# Fitting an antibody to a bacterial methyltransferase

A glutamate sits near the end of a helix in a bacterial class I SAM-dependent methyltransferase, offering an antibody both a charged side chain and a backbone to hydrogen-bond with. That enzyme is our target, and the binder is an antibody Fv. Every structure and outcome here is a computer prediction, with no experimental check behind it.

Target sequence: MMRRCPLCNTPKPALYHQDRRRDYYQCATCALVFVPAEQHLDARQEKAEYDQHQNSPHDTGYRRFLGRLFAPLVAKLPQDSHGLDFGCGPGPTLSVMFEEAGFAMAVYDIFYAPDVEVLNRQYDFITATEVLEHLARPGEELSQLVEKLVPGGYLGVMTKRVSTPEAFARWHYINDPTHVCFFSEATFCWIAERWDMAVEFPAADVVLLRR

Starting antibody: VH: EVQLVQSGPELKKPGASVKVSCKASGYTFTDDSMNWVRQAPGQGLEWMGWISVRYRLTTYADDFKGRFVFSLDTSVSTAYLQISSLKAEDTAVYYCERGIFTGNWGQGTLVTVSS VL: DIQVTQSPSSLSASVGDRVTITCITSTDEPVIFNWYQQKPGKVPKLLISGTSNLQPGVPSRFSGSGSGTDFTLTISSLQPEDVATYYCLQFLAGSFTFGQGTKVEIK

The two are predicted to dock like this:
């Protein structure tokens, strides 16, 4: 059976890159670069990789990194906006930053904050920082996230973006075995059209999508 | 309607302690942080730090590390600022503010430190 | 050290004049600014949040703008009730820094 893009379901992606561990295909329609599902880590292996990371809401370097999303997103938000930090990780830092500014923010992470009740409501904004590159089924996940946005709501994404094939081949971002989807500007423009959203690129690793 | 009601003025001697309270109403107390701001007589505003109500995390500005302690009592929706080993230069109005972008301020608490 | 410089420290202008107050940050990192008005004996009042978002009930003659390192509060036509001290507040990485204040008077 024909291999298909996990974002847009277009068949026959082309081989884009290959290293000693994995294959990387690119979709002809949405430009997503992805690793075949049979080469993904299982859930136990995936969590073991994540457990090696330590994040703290007091880490000023990490807060500055998140500031690249936080600052442009906050500038878009009405007063009293209510948000969701999707994929918050073991030490939720971004939700703390939003609380400092006066925005209520729920947190969710399948491993570290698995309270699915927060997924049963709508939000004025949703953040996904260092999340999209880990999604095995980004089309399904994005569809569910968009459903959780109110009309005019924002989805704020932090993920490094694909540039050239030569840069990709040398890119340390592909060395993380949990990274299975790699997004370009073209991919986000496709997402915006597919879900009828406006798109902005405030920084190289930041995307704002408005429903 | 959101209200932040602070405790009344305090007159203290150097070396004493003071605890200023800030009682919140009109919103879900755990949804926002509480900020503390100082204004010495005739001076500008100084951000002292904040406390996350949900996570019980604190951040203090550099000049306020040590003698200044933020705390909470969520059963009565109240935030506290405690200042120990009071000095004359601690004489100021102390404000609480709900998440700094909300514009909800307490009325201020004058703390006067004199021998 | 990240510093915020607010200028001018004071100004005197006539009713109807355009007034501009500037805050400059020493950082090249993404920042946002709030602007506050404080009248004598009163608590501060938030005018502008997130650099340019006018707060409910604030007259439309107030506006905020800026990016990078330079941020401004503008009063397009100064009114007698605008006599106050104005402060900017920088938010960077969970740290807040007030500017030194600008005292605005009517000539």
């Amino acid at each position: 059976m024909m291999r298909r893009c996990p974002l847009c379901n277009t068949p026959k992606p082309a081989l884009y890159h290959q290293d000693r561990r994995r294959d990387y295909y690119q979709c002809a329609t949405c430009a997503l670069v992805f690793v075949p599902a049979e080469q993904h880590l299982d859930a136990r292996q995936e969590k073991a990789e994540y457990d090696q990371h330590q994040n703290s809401p007091h880490d000023t370097g990490y807060r500055r990194f998140l500031g690249r999303l936080f600052a442009p997103l906050v500038a878009k938000l009405p007063q009293d906006s209510h948000g969701l930090d999707f994929g918050c990780g073991p030490g939720p830092t971004l939700s703390v930053m939003f609380e400092e500014a006066g925005f209520a923010m729920a947190v969710y992470d399948i491993f570290y904050a698995p309270d699915v009740e927060v997924l049963n409501r709508q939000y004025d904004f949703i953040t996904a920082t260092e999340v999209l590159e880990h999604l095995a089924r980004p089309g399904e996940e994005l569809s569910q996230l968009v459903e959780k946005l109110v009309p005019g709501g924002y989805l704020g994404v932090m993920t490094k973006r694909v540039s050239t094939p030569e840069a990709f081949a040398r890119w340390h971002y592909i060395n993380d075995p949990t990274h299975v989807c790699f997004f370009s500007e073209a991919t986000f423009c496709w997402i915006a059209e597919r879900w009828d959203m406006a798109v902005e690129f405030p920084a190289a690793d930041v995307v704002l999508l408005r429903r | 309607e959101v209200q932040l009601v602070q405790s009344g003025p305090e007159l203290k001697k150097p070396g004493a302690s003071v605890k200023v309270s800030c009682k919140a109403s009109g919103y879900t107390f755990t949804d926002d942080s509480m900020n503390w701001v100082r204004q010495a007589p005739g001076q500008g505003l100084e951000w002292m730090g904040w406390i996350s109500v949900r996570y019980r995390l604190t951040t203090y500005a550099d000049d306020f590390k040590g003698r200044f302690v933020f705390s909470l009592d969520t059963s009565v929706s109240t935030a506290y600022l405690q200042i120990s080993s009071l000095k004359a230069e601690d004489t100021a109005v102390y404000y609480c503010e709900r998440g700094i972008f909300t514009g909800n301020w307490g009325q201020g608490t004058l703390v006067t430190v004199s021998s | 050290d990240i510093q915020v410089t607010q200028s001018p420290s004071s100004l005197s202008a006539s009713v109807g004049d355009r007034v501009t107050i500037t805050c400059i940050t020493s950082t090249d990192e993404p920042v946002i600014f709030n602007w506050y008005q404080q009248k004598p004996g009163k608590v501060p009042k938030l005018l502008i949040s997130g650099t340019s978002n006018l707060q409910p009930g604030v007259p439309s003659r107030f506006s905020g703008s800026g990016s990078g390192t330079d941020f401004t509060l503008t009063i397009s036509s100064l009114q007698p009730e605008d006599v106050a001290t104005y402060y900017c507040l920088q938010f960077l990485a969970g740290s807040f820094t007030f500017g030194q204040g600008t005292k605005v008077e009517i000539k």

Residues are numbered sequentially along each chain, not by an antibody scheme. The glutamate is the target's Glu99. The heavy chain gathers around it and the loop that follows, while the light chain lies mostly along a second target helix, from Arg63 to Ala75. Each mutant is made from the best design so far, the incumbent, and compared with it.

1. What does light-chain Gln55Gly do? The glutamine, in CDR-L2, hydrogen-bonds to Gln79 in a target loop. The predicted effect is neutral, and the starting design remains the incumbent. Glycine makes no lasting contact, so the bond seems to be worth little, perhaps because water serves an exposed amide about as well.

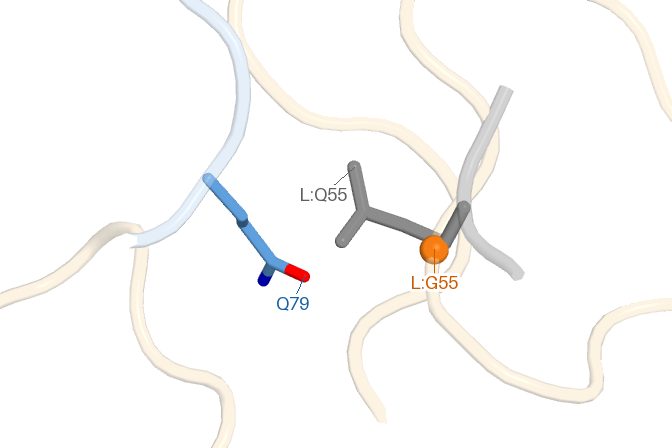
Light-chain Gln55Gly beside target Gln79, with the old side chain in gray, the new one in orange and target residues in blue. Here and below, any dashes link polar atoms that lie close in one sampled model; the text goes by what most predictions agree on, which may be fewer bonds.

2. How does heavy-chain Tyr55His fare? This CDR-H2 tyrosine hydrogen-bonds to the target's Ser95 and rests against Val96. The predicted effect is negative, and the mutation is dropped. The mutant has no reliable placement on the target, so there are no new contacts to read. Histidine is shorter and more polar, and may cover the valine less well.

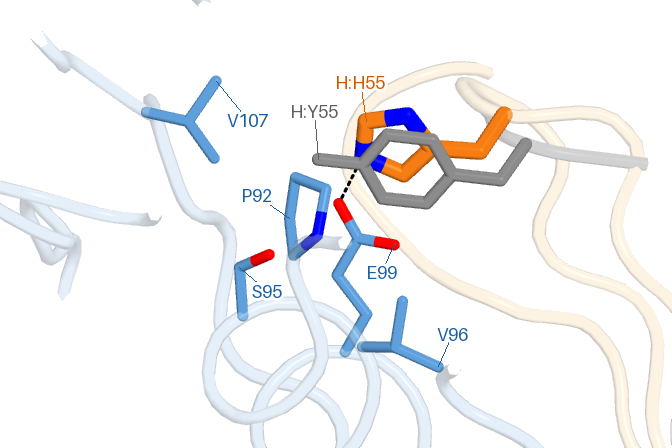
Heavy-chain Tyr55His with target Pro92, Ser95, Val96, Glu99 and Val107.

3. What comes of light-chain Asn53Arg/Phe91Tyr? Asn53 hydrogen-bonds to the backbone of the target's Ala75, and Phe91, in CDR-L3, lies against the target's Phe70. Together they have a negative predicted effect, and neither is kept. The way this mutant docks is uncertain. A long arginine might not fit, or a hydroxyl might be unwelcome in a nonpolar contact, but the pair cannot tell us which.

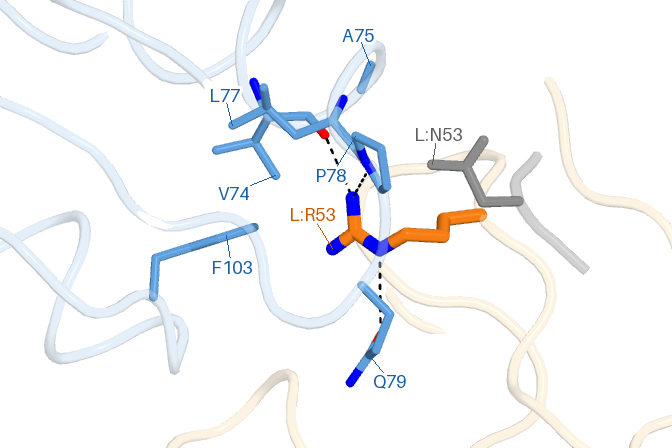
Light-chain Asn53Arg with target Val74, Ala75, Leu77, Pro78, Gln79 and Phe103.

4. What about light-chain Thr51Asn? The threonine is in CDR-L2 and has no stable contact with the target. Here the predicted effect is positive, and the mutant becomes the incumbent. Asparagine stays clear of the target too, and light-chain Pro30 loses its packing against target Arg68. The contacts do not explain the gain, which may come indirectly through the shape of the loop.

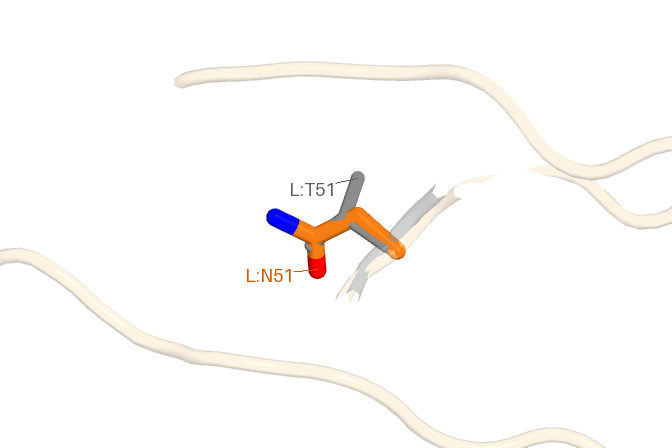
Light-chain Thr51Asn, with no target residue near enough to draw.

5. How does the complex respond to heavy-chain Leu57Arg? The leucine, in CDR-H2, sits against the target's Pro57. The predicted effect is negative, so leucine stays. Arginine finds no regular partner, and the antibody shifts on the target. Light-chain Asp28 gains a salt bridge to target Arg64, and light-chain Pro30 meets target Gly67. But heavy-chain Asp32 leaves target Gly102, and heavy-chain Trp50 loses both its packing on target Val96 and its hydrogen bond to Glu100. The nonpolar contact with proline probably helps keep the heavy chain seated.

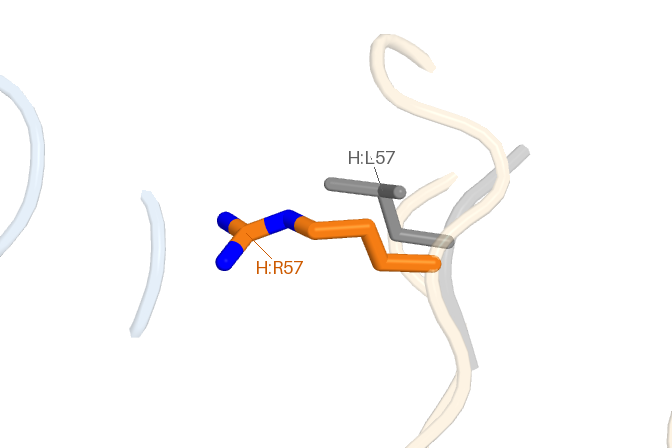
Heavy-chain Leu57Arg, with the old binder laid onto the new pose and no target residue near enough to draw.

6. Does light-chain Pro56Thr change anything? This CDR-L2 proline only grazes the target's Gln79. The predicted effect is essentially nil, and the incumbent stands. Threonine brushes the same glutamine just as lightly, which suggests that this edge of the interface asks little of a side chain.

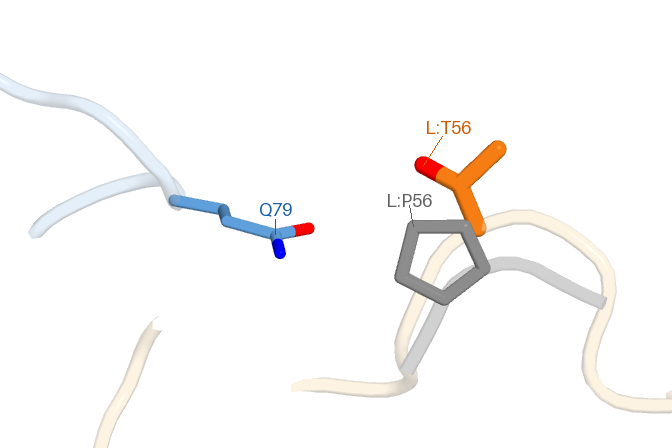
Light-chain Pro56Thr beside target Gln79.

7. What happens with heavy-chain Asp31Lys/Thr102Ile? Asp31, in CDR-H1, rests on the target's Ala104, while Thr102, in CDR-H3, lightly brushes target Gln79, Ala101 and Gly102. The predicted effect is strongly negative, and both are discarded. No dependable binding arrangement emerges. One mutation reverses a charge and the other puts a larger, nonpolar group near the target's backbone, so either or both could be responsible.

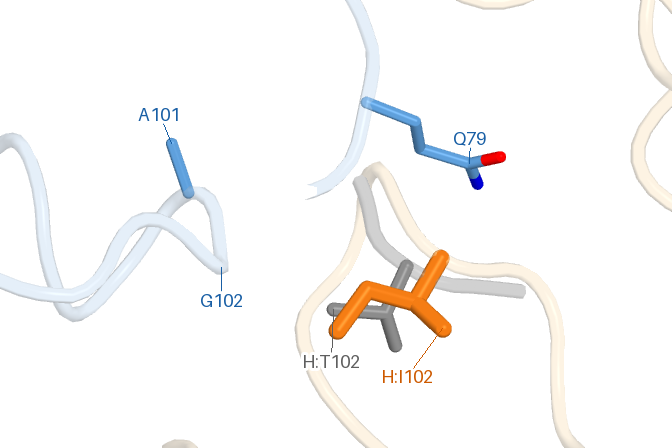
Heavy-chain Thr102Ile with target Gln79, Ala101 and Gly102.

8. Where does heavy-chain Tyr55Asn lead? In the incumbent, the tyrosine lies across the target's Pro92, Val96 and Glu99 and hydrogen-bonds to Ser95. The result is a large negative predicted effect, and tyrosine is retained. As with histidine, the docking becomes uncertain. Both replacements can form hydrogen bonds but lack tyrosine's reach and breadth, and the ringless one does worse, so this patch seems to want a large aromatic face.

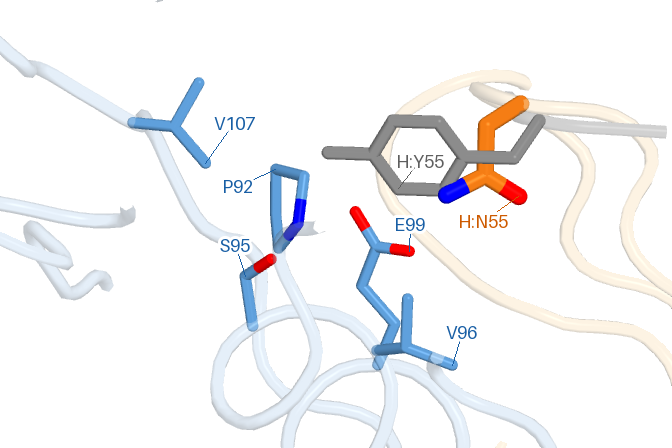
Heavy-chain Tyr55Asn with target Pro92, Ser95, Val96, Glu99 and Val107.

9. What does light-chain Ala93Pro do to CDR-L3? The alanine leans on the target's Arg63. The predicted effect is neutral, and the mutation is not adopted. Proline's backbone hydrogen-bonds to Arg63, its ring meets target Phe70 and Met97, and light-chain Gly94 gains a backbone hydrogen bond to target Glu100. These extra contacts bring no net benefit, possibly because proline also constrains the loop.

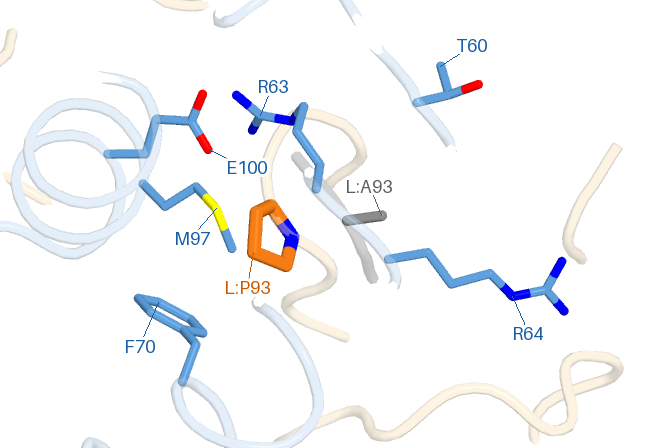
Light-chain Ala93Pro with target Thr60, Arg63, Arg64, Phe70, Met97 and Glu100.

10. How does heavy-chain Asp32Asn/light-chain Ile32Val turn out? The aspartate, in CDR-H1, sits against the target's Gly102, and the isoleucine, in CDR-L1, covers target Ala71 and Val74. The predicted effect is strongly positive, giving a new incumbent with both mutations. Asparagine keeps the packing and adds a hydrogen bond to the backbone of Gly102, valine keeps isoleucine's partners, and heavy-chain Arg54 now packs against target Glu99. An amide can donate a hydrogen bond to a backbone carbonyl, as a charged aspartate cannot, and the swap removes a negative charge near an acidic patch. That is a plausible explanation, but neither mutation is tested alone.

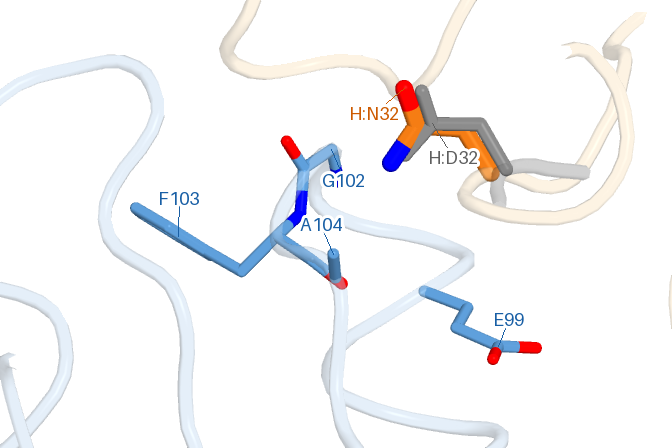
Heavy-chain Asp32Asn with target Glu99, Gly102, Phe103 and Ala104.

11. What follows from light-chain Asn53Lys? The asparagine still hydrogen-bonds to the backbone of the target's Ala75. The predicted effect is negligible, so the incumbent is unchanged. Lysine bonds to the backbone of target Leu77 instead, while heavy-chain Trp50 slips off target Val96. One backbone partner seems about as good as another here. Positive charge alone is therefore an unlikely explanation for the Asn53Arg/Phe91Tyr result, though arginine's shape could still matter.

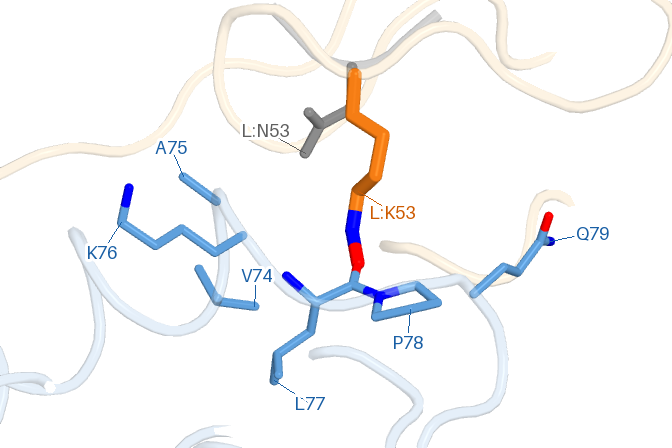
Light-chain Asn53Lys with target residues Val74 through Gln79.

12. What is the effect of heavy-chain Ser52Asn? In the incumbent, this CDR-H2 serine only just reaches the target's Glu99. The predicted effect is positive, and this mutant takes over as the incumbent. Asparagine hydrogen-bonds to Glu99 and packs against target Val96, so its extra length probably closes a gap. Heavy-chain Tyr55 loses its hydrogen bond to target Ser95 along the way, a further hint that its ring matters more than its hydroxyl.

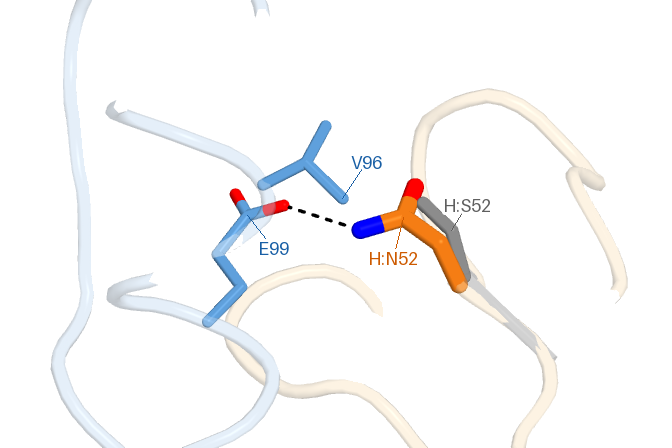
Heavy-chain Ser52Asn with target Val96 and Glu99.

13. How does heavy-chain Asp31Asn/light-chain Leu92Asn compare? The aspartate rests on the target's Ala104, and the leucine, in CDR-L3, skims target Arg64. This pair has a negative predicted effect and is set aside. Asn31 keeps the contact with Ala104, but Asn92 has no lasting partner, and light-chain Ala93 comes away from Arg64. CDR-L3 may have loosened, or the lost charge may matter. Both mutants that replace Asp31 do worse, but each carries another mutation.

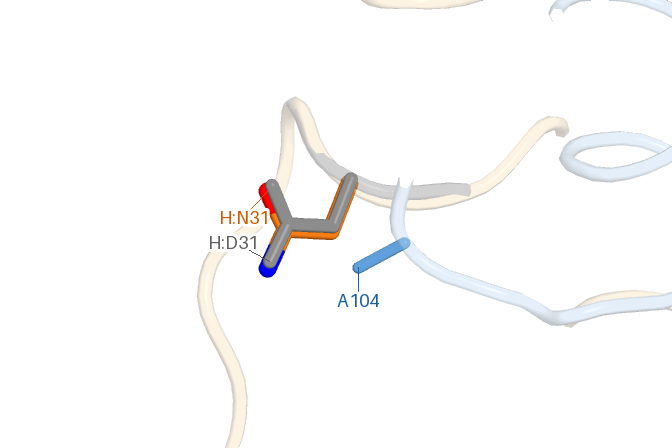
Heavy-chain Asp31Asn beside target Ala104.

14. What does heavy-chain Arg54Tyr do at CDR-H2? The arginine forms a salt bridge with the target's Glu99. The predicted effect is large and negative, so arginine stays. Tyrosine makes no consistent contact, and across the interface light-chain Glu29 stops packing against target Arg64. The charge pair looks like an anchor that a neutral ring cannot replace.

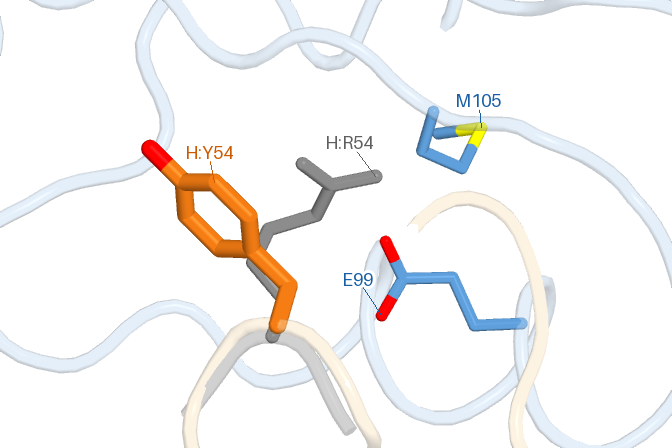
Heavy-chain Arg54Tyr with target Glu99 and Met105.

15. What happens with heavy-chain Trp50Glu? The tryptophan, in CDR-H2, lies against the target's Val96 and Glu100 and hydrogen-bonds to the latter. The predicted effect is about neutral, and the incumbent is kept. The new glutamate still touches Glu100, bringing like charges close together. Losing a large ring and adding repulsion would normally be costly, and the contacts do not explain why it is tolerated.

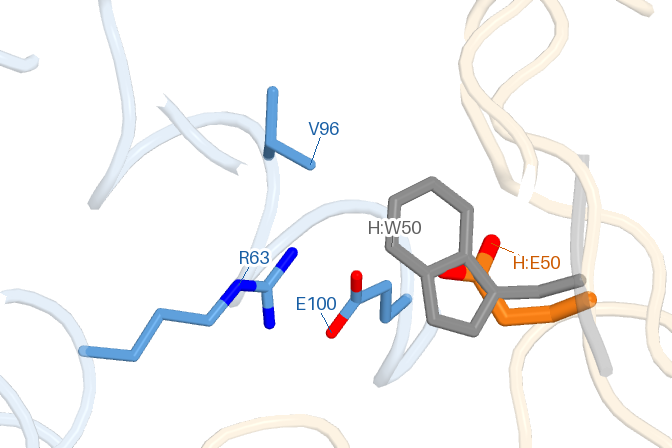
Heavy-chain Trp50Glu with target Arg63, Val96 and Glu100.

16. How does heavy-chain Gly99Phe play out? This CDR-H3 glycine makes glancing contact with the target from Glu99 to Gly102. The predicted effect is sharply negative, and glycine remains. The mutant cannot be placed on the target with confidence. Neighboring heavy-chain Ile100 and Phe101 bond backbone to backbone with this stretch, so a bulky ring probably blocks that close approach or distorts the loop.

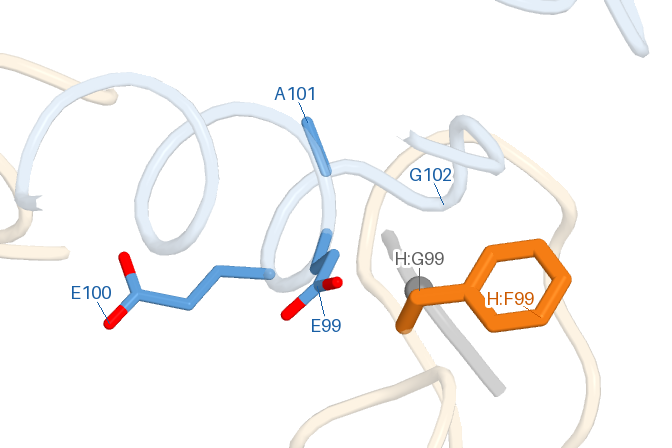
Heavy-chain Gly99Phe with target Glu99, Glu100, Ala101 and Gly102.

The best design overall is the incumbent from mutant 12, carrying heavy-chain Asp32Asn/Ser52Asn and light-chain Ile32Val/Thr51Asn. It is predicted to be far better than the start, and its interface is modelled with confidence.

Final antibody: VH: EVQLVQSGPELKKPGASVKVSCKASGYTFTDNSMNWVRQAPGQGLEWMGWINVRYRLTTYADDFKGRFVFSLDTSVSTAYLQISSLKAEDTAVYYCERGIFTGNWGQGTLVTVSS VL: DIQVTQSPSSLSASVGDRVTITCITSTDEPVVFNWYQQKPGKVPKLLISGNSNLQPGVPSRFSGSGSGTDFTLTISSLQPEDVATYYCLQFLAGSFTFGQGTKVEIK

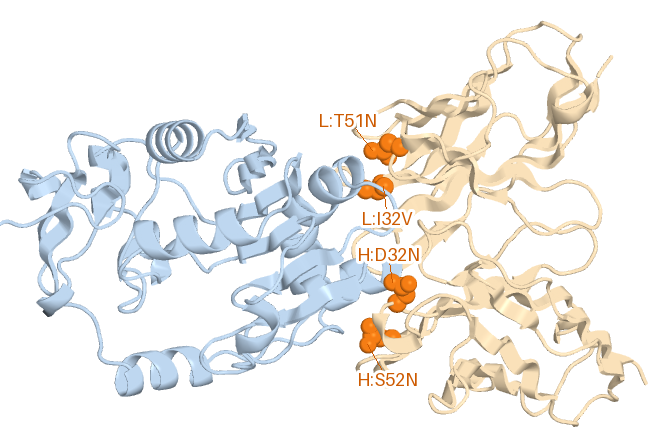
The whole final complex, with the target in pale blue, the antibody in pale orange and the side chains that differ from the start as orange spheres.

So what does this target want? The predictions favor a close grip on its Val96 and the stretch from Glu99 to Gly102. On the heavy chain, that means arginine at 54 to pair with Glu99, asparagine at 52 to hydrogen-bond to it, and a broad aromatic ring at 55 over Val96. They also favor leucine at 57 against the target's Pro57, and glycine at 99, where CDR-H3 meets the target's backbone.

The modelled gains further support heavy-chain Asn32 at target Gly102 together with light-chain Val32 on target Ala71 and Val74, as well as light-chain Asn51, for reasons the contacts leave open. Heavy-chain Phe101 and light-chain Phe91 supply nonpolar packing, though neither is tested alone. Light-chain positions 53, 55, 56 and 93 and heavy-chain 50 each accept a substitution with little predicted change.

The heavy-chain changes that the predictions disfavor are bulk at 99, a smaller polar residue at 55, arginine at 57, and giving up the salt bridge at 54.